# Tuning a minibinder against PAP11

The target was probable plastid-lipid-associated protein 11 (PAP11), a chloroplast protein of *Arabidopsis thaliana*.

Target sequence, possibly a single domain: CSIFANPAQRAKRKLLELISEEDRGLRTQKDPKKRDEIVNAIESMTVIGRSSITTDDSLSATWRLLWTTEKEQLFIIEKAGLFGTTAGDVLQVIDVNKRILNNVITFPPDGVFFVRSDIDIASPQRVNFRFNSAVLRGKNWELPLPPFGKGWFENVYMDGEIRVAKDIRGDYLIVDRAPYNWTESFV

Starting 120-residue minibinder: DPEEELEKALEALERLARALKLDPESPEAYLELAKALLRLAKALARLAVEEDRAGNYQEALLLYFQAIWALFRALFELELALEQETDPSRREQLERLIKELEDKIREYLERARQLEEKLS

Computed backbone of the complex, before any changes:
Amino acid sequence: CSIFANPAQRAKRKLLELISEEDRGLRTQKDPKKRDEIVNAIESMTVIGRSSITTDDSLSATWRLLWTTEKEQLFIIEKAGLFGTTAGDVLQVIDVNKRILNNVITFPPDGVFFVRSDIDIASPQRVNFRFNSAVLRGKNWELPLPPFGKGWFENVYMDGEIRVAKDIRGDYLIVDRAPYNWTESFV
Amino acid sequence: DPEEELEKALEALERLARALKLDPESPEAYLELAKALLRLAKALARLAVEEDRAGNYQEALLLYFQAIWALFRALFELELALEQETDPSRREQLERLIKELEDKIREYLERARQLEEKLS
Repeated sequence: CSIFANPAQRAKRKLLELISEEDRGLRTQKDPKKRDEIVNAIESMTVIGRSSITTDDSLSATWRLLWTTEKEQLFIIEKAGLFGTTAGDVLQVIDVNKRILNNVITFPPDGVFFVRSDIDIASPQRVNFRFNSAVLRGKNWELPLPPFGKGWFENVYMDGEIRVAKDIRGDYLIVDRAPYNWTESFV
Repeated sequence: DPEEELEKALEALERLARALKLDPESPEAYLELAKALLRLAKALARLAVEEDRAGNYQEALLLYFQAIWALFRALFELELALEQETDPSRREQLERLIKELEDKIREYLERARQLEEKLS
């Protein structure tokens, strides 16, 4: 019965509650105490997920941003108003079999910025990535941008609903499975 | 000559980016990169004005978006510089430059919107 939810479910609910009003991380940037609370909750999820394989086919999904500490992504979200818009869903679209990752920021109604990356599975929980192209797209135009970067992230916890990751720079990412699939023709 | 001006701005940016690989995380490095990106954006905007006057609206539009990209990147570098800067006078200078860049982004966006209308 629901009153005896297991410890993993309780830890997950606590994490999701902690991030729920953090504006995907924008509020957390100025609140070190809140950041520490969230990081501690992430470490609990890391312990729970320690022996799992988080790089199998179930990693293939459209993942939607719930919370992050990554400064450049948060900067783009924060400054969307300068362009007369609001950042919509922020996505990671992963296909393990095709070895691709697309990082996407939507700007309704017509805008999208996305970065195409190649990935490879380095371990049961670690994914290496390398950016190969980037595009900024509006209603009637498209601007290719120079991509730059490579690195890795580790999915320290993953289930049917969420994924928690750490990366090479020490940043954190919490995402859920979107109720839709995103493709480059989605505009 | 806007094309010559653009070439000089790109060469300066490339030299600075190479130098910054030697000391990439200082407030001074972020500020100098932002200034180079601003020079690049101004050169791109001048070329866009020439293309607009020549009736080449698609070319002008793309040049303005390239200028906006350079300004937005510069803005990010300035925010990193401001994060590390503790001197009140230098912080005020960075804040003024941030505002200048935001104003230029708005200006170039309005010019781009007007060009989109001409293309529709």

The site combined a helical patch, where target F75, L82 and F83 lay beside charged K71, E72 and K79, with a strand-and-loop stretch bearing W141, L145 and P146. The binder met it with helices 3 and 4. All structures and binding outcomes here were computed, not measured. Each candidate was built on the incumbent, the best design so far.

## 1. E3->L

Binder E3, in helix 1, had no steady target contact. My read on the prediction was probably no real difference in affinity, so the incumbent stayed. Leucine made no steady contact either, and small shifts elsewhere apparently balanced out.

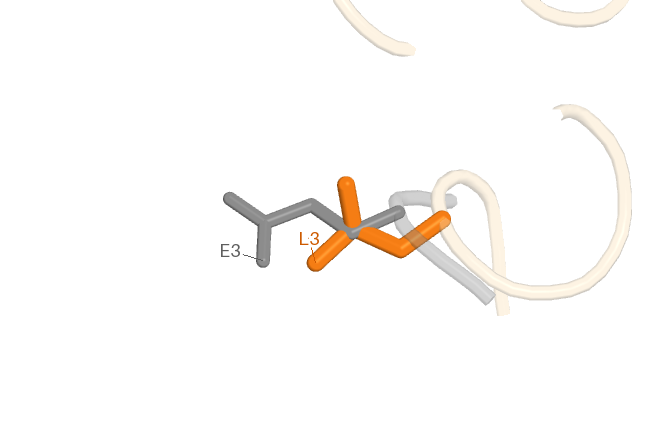
E3->L, old side chain gray and new orange, with no target residue (otherwise blue) near enough to draw. Here and below, any dashes link polar atoms that lie close in one sampled model; only those that persist from model to model count as bonds in the text.

## 2. F65->N + E79->Y

In helix 3, F65 lay against target W141, while E79 touched target F75 and salt-bridged K79. All told, the variant was predicted to bind about the same and was dropped. N65 still met target W141, and Y79 kept both partners, hydrogen-bonding to target K79. Added packing may have offset lost charge pairing.

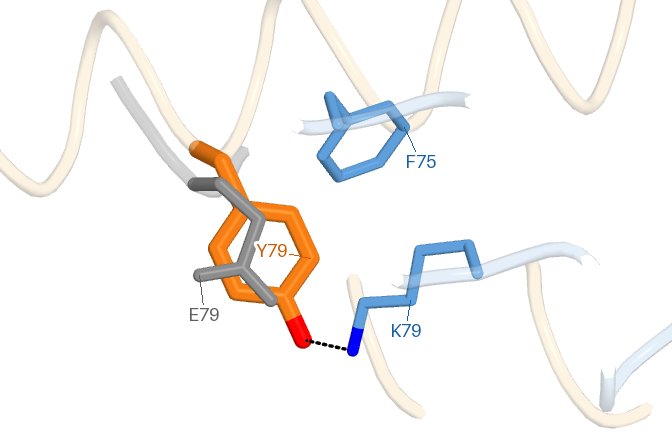
E79->Y beside target F75 and K79.

## 3. E7->W

E7, in helix 1, had no lasting partner on the target. Carrying tryptophan, the binder was predicted to bind more strongly and became the incumbent. W7 rested on target P144, L145 and P146, and binder R18 reached target F148. The broad ring likely covered nonpolar surface that suited glutamate poorly.

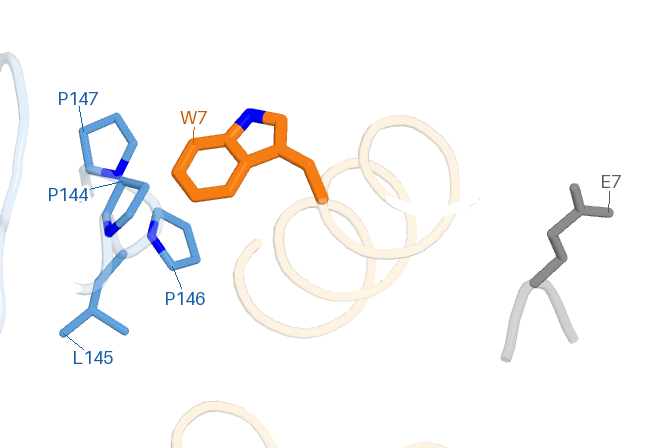
E7->W with target P144, L145, P146 and P147.

## 4. E14->F + L75->I + F76->W

E14 in helix 1 touched target P146 and F148. In helix 3, L75 met target F75, and F76 met target K71, E72 and F75. Modelled affinity was lower, so the incumbent stood. I75 and W76 kept those partners, but F14 and W7 both disengaged, suggesting a loosened helix 1.

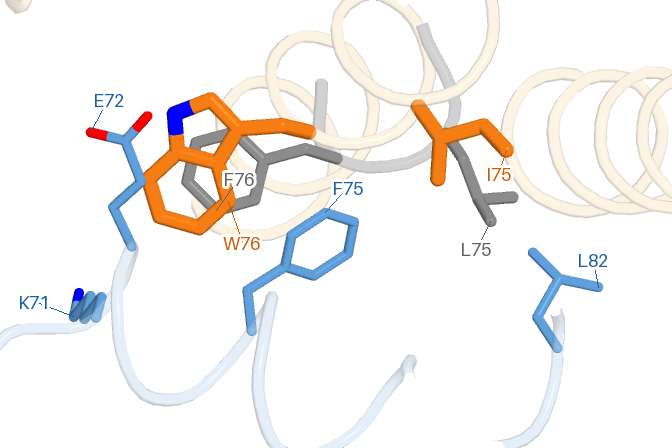
L75->I + F76->W with target K71, E72, F75 and L82.

## 5. E3->F + W7->L + L10->W

Along helix 1, E3 lacked steady contact, W7 covered target P144 through P146, and L10 touched target P146. The substitutions hurt predicted binding and were discarded. W10 retained its partner, but neither F3 nor L7 engaged, and binder R73 lost its salt bridge to target E72. Removing the W7 ring plausibly contributed.

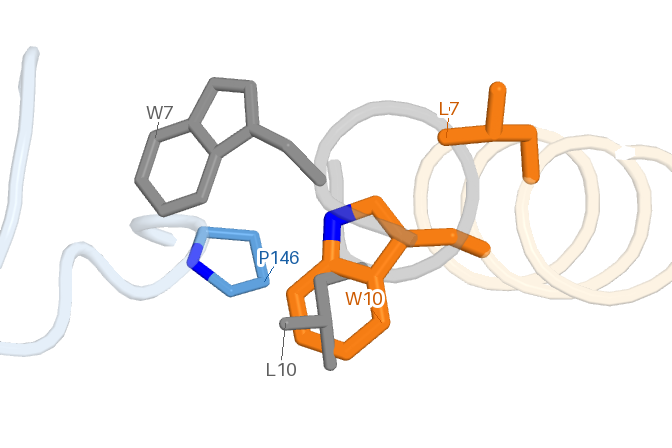
W7->L + L10->W near target P146.

## 6. I68->W + W69->F

In helix 3, I68 sat against target F83 and W69 against target L145. The computed verdict was a large impairment, and the incumbent remained. W68 touched target F83 and L136, and F69 kept its partner, but the binder shifted and W7 lost its contacts. Extra bulk at 68, a smaller ring at 69, or both may have spoiled the fit.

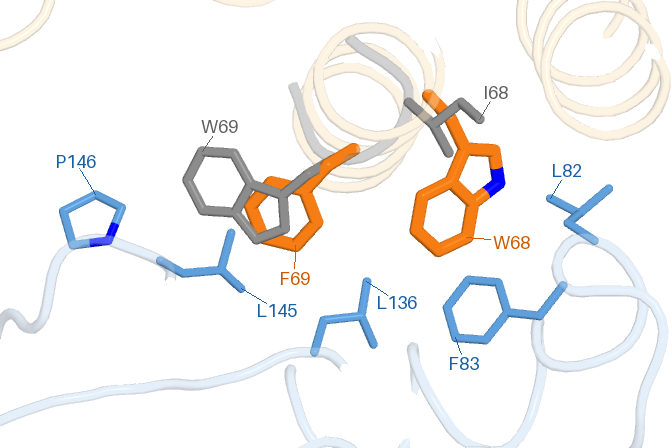
I68->W + W69->F among target L82, F83, L136, L145 and P146.

## 7. E3->L + A70->Y + E77->Y

Neither E3 in helix 1 nor A70 and E77 in helix 3 steadily touched the target. With these substitutions, the binder was expected to be stronger and replaced the incumbent. Only Y70 reached the target, grazing its P146, while binder L62 and E116 gained packing against target W141. The benefit may have been indirect.

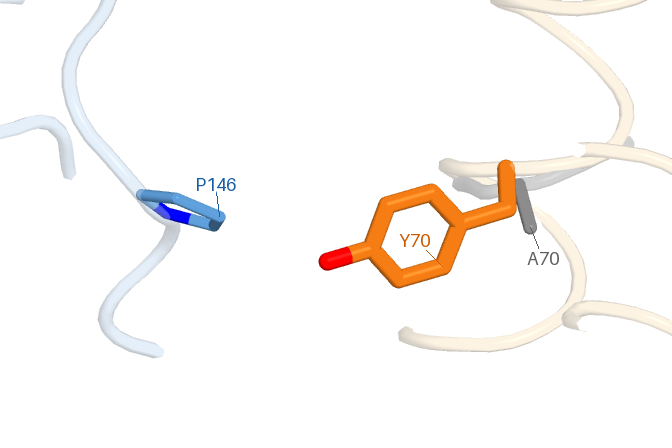
A70->Y near target P146.

## 8. L3->E + A17->L + A43->L

L3 and A17 in helix 1 and A43 in helix 2 lacked steady target partners. Predicted affinity seemed unchanged, so nothing was kept. Binder L17 and L22 met target F148, and binder D23 paired with target R169. Extra contacts did not guarantee a better prediction.

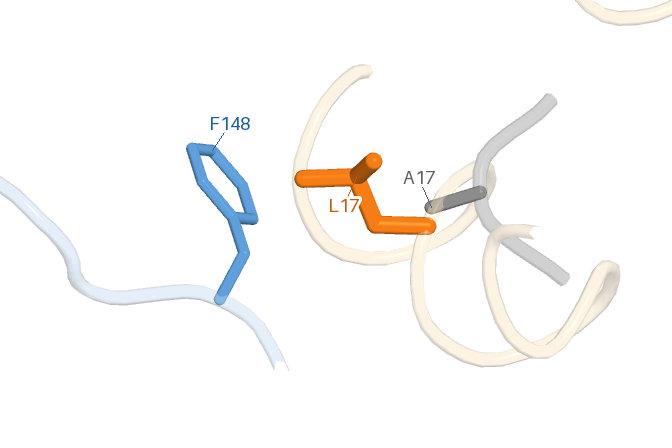
A17->L beside target F148.

## 9. Y70->F + F76->H + E79->Y

On helix 3, Y70 grazed target P146, F76 met target K71, E72 and F75, and E79 met target F75 and K79. I read the prediction as no real change, leaving the incumbent in place. F70 disengaged, H76 lost target K71, and Y79 traded a salt bridge for a hydrogen bond. New contacts with target K139 and N140 perhaps compensated.

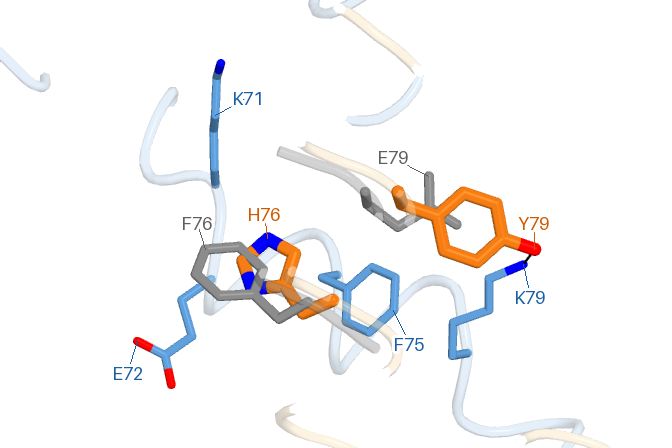
F76->H + E79->Y with target K71, E72, F75 and K79.

## 10. L3->E + L40->A

L3 in helix 1 and L40 in helix 2 made no persistent target contact. Overall, the variant bound about equally in the model and was set aside. Neither replacement engaged the target, which likely explained the tolerance.

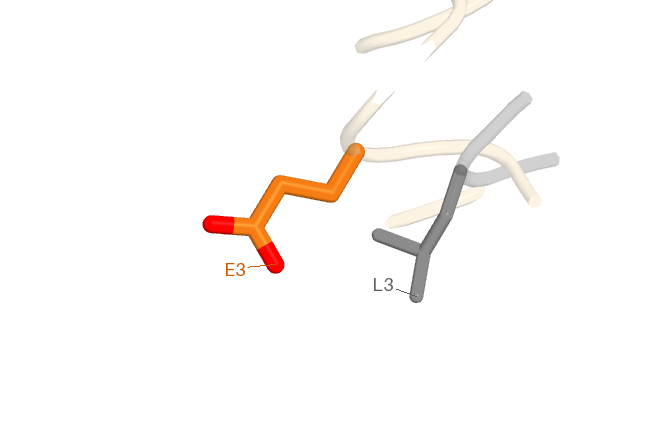
L3->E, with no target residue close enough to show.

## 11. Y70->A + Y77->E

In helix 3, Y70 brushed target P146 and Y77 had no steady partner. With both reverted, the binder was predicted to be weaker, so the tyrosines stayed. Neither replacement engaged, binder L61 and L62 lost target W141, and binder W69 lost target F113. Since binder L3 remained, one or both tyrosines evidently mattered, perhaps by positioning helix 3.

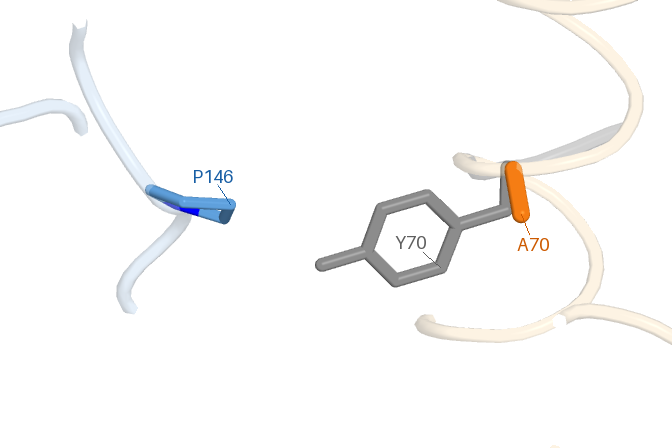
Y70->A near target P146.

## 12. K21->E + L109->M + R113->Y

K21 in helix 1 lacked steady contact; in helix 4, L109 pressed on target F83 and R113 skimmed it. The computed verdict was improvement, giving a new incumbent. E21 stayed unengaged, M109 kept target F83, and Y113 hydrogen-bonded to that residue's backbone. This bond may have helped, though no substitution was tested alone.

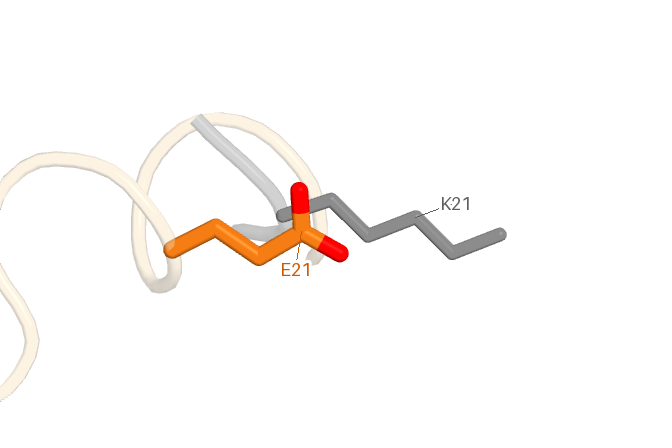
K21->E, with no target residue within drawing range.

## 13. F65->I

F65 in helix 3 lay against target L136 and W141. My read was no real difference in predicted affinity, and phenylalanine stayed. I65 kept both partners and added target L143, which binder L62 lost. An aromatic ring seemed unnecessary here.

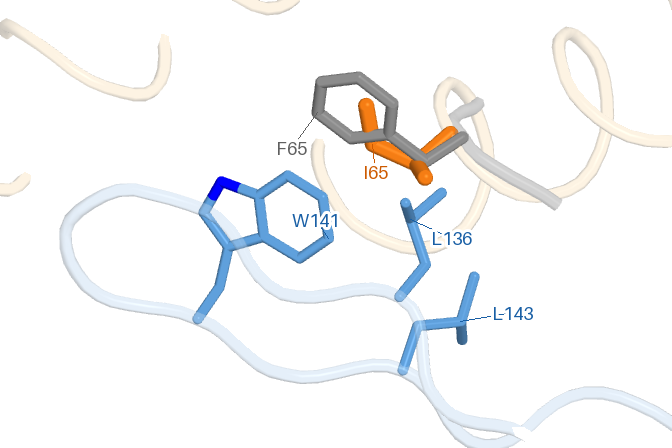
F65->I with target L136, W141 and L143.

## 14. L61->I + L80->E + R106->V

In helix 3, L61 met target W141 and L80 brushed target K71; in helix 4, R106 lay against target L82. All told, the variant was predicted to bind more weakly and was dropped. E80 salt-bridged target K71, but I61 and V106 scarcely reached their partners, and binder R73 lost its bridge to target E72. These losses probably outweighed the gains.

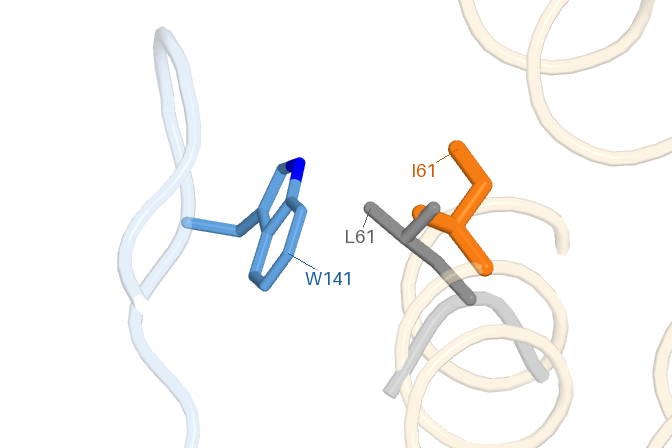
L61->I beside target W141.

## What PAP11 wants from a binder

Candidate 12 was the best, predicted to bind far better than the start, with a confidently modelled interface. It carried E3->L + E7->W + K21->E + A70->Y + E77->Y + L109->M + R113->Y.

Final sequence: DPLEELWKALEALERLARALELDPESPEAYLELAKALLRLAKALARLAVEEDRAGNYQEALLLYFQAIWYLFRALFYLELALEQETDPSRREQLERLIKELEDKIREYMERAYQLEEKLS

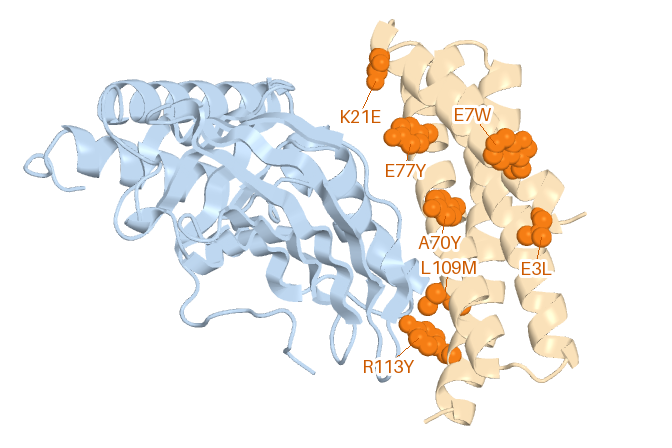
The final complex, target pale blue and binder pale orange, with changed side chains as orange spheres.

The predictions favored a nonpolar core: binder I68, F72, L75, F76 and M109 on the target's helical patch, and binder L61, L62, F65 and W69 around target W141, L143 and L145. Binder R73, E83 and E102 supplied opposite charges for target E72, K71 and K79, respectively, while binder Y113 and E116 added hydrogen bonds.

They also favored the tyrosine pair at binder 70 and 77, and tryptophan at 7, although W7 was not among the final steady contacts. Binder positions 3, 65 and 79 tolerated variety. With the caveat that these changes came in groups, the predictions argued against shrinking binder W7, enlarging I68 while shrinking W69, replacing E14, L75 and F76 together, or placing beta-branched side chains at 61 and 106.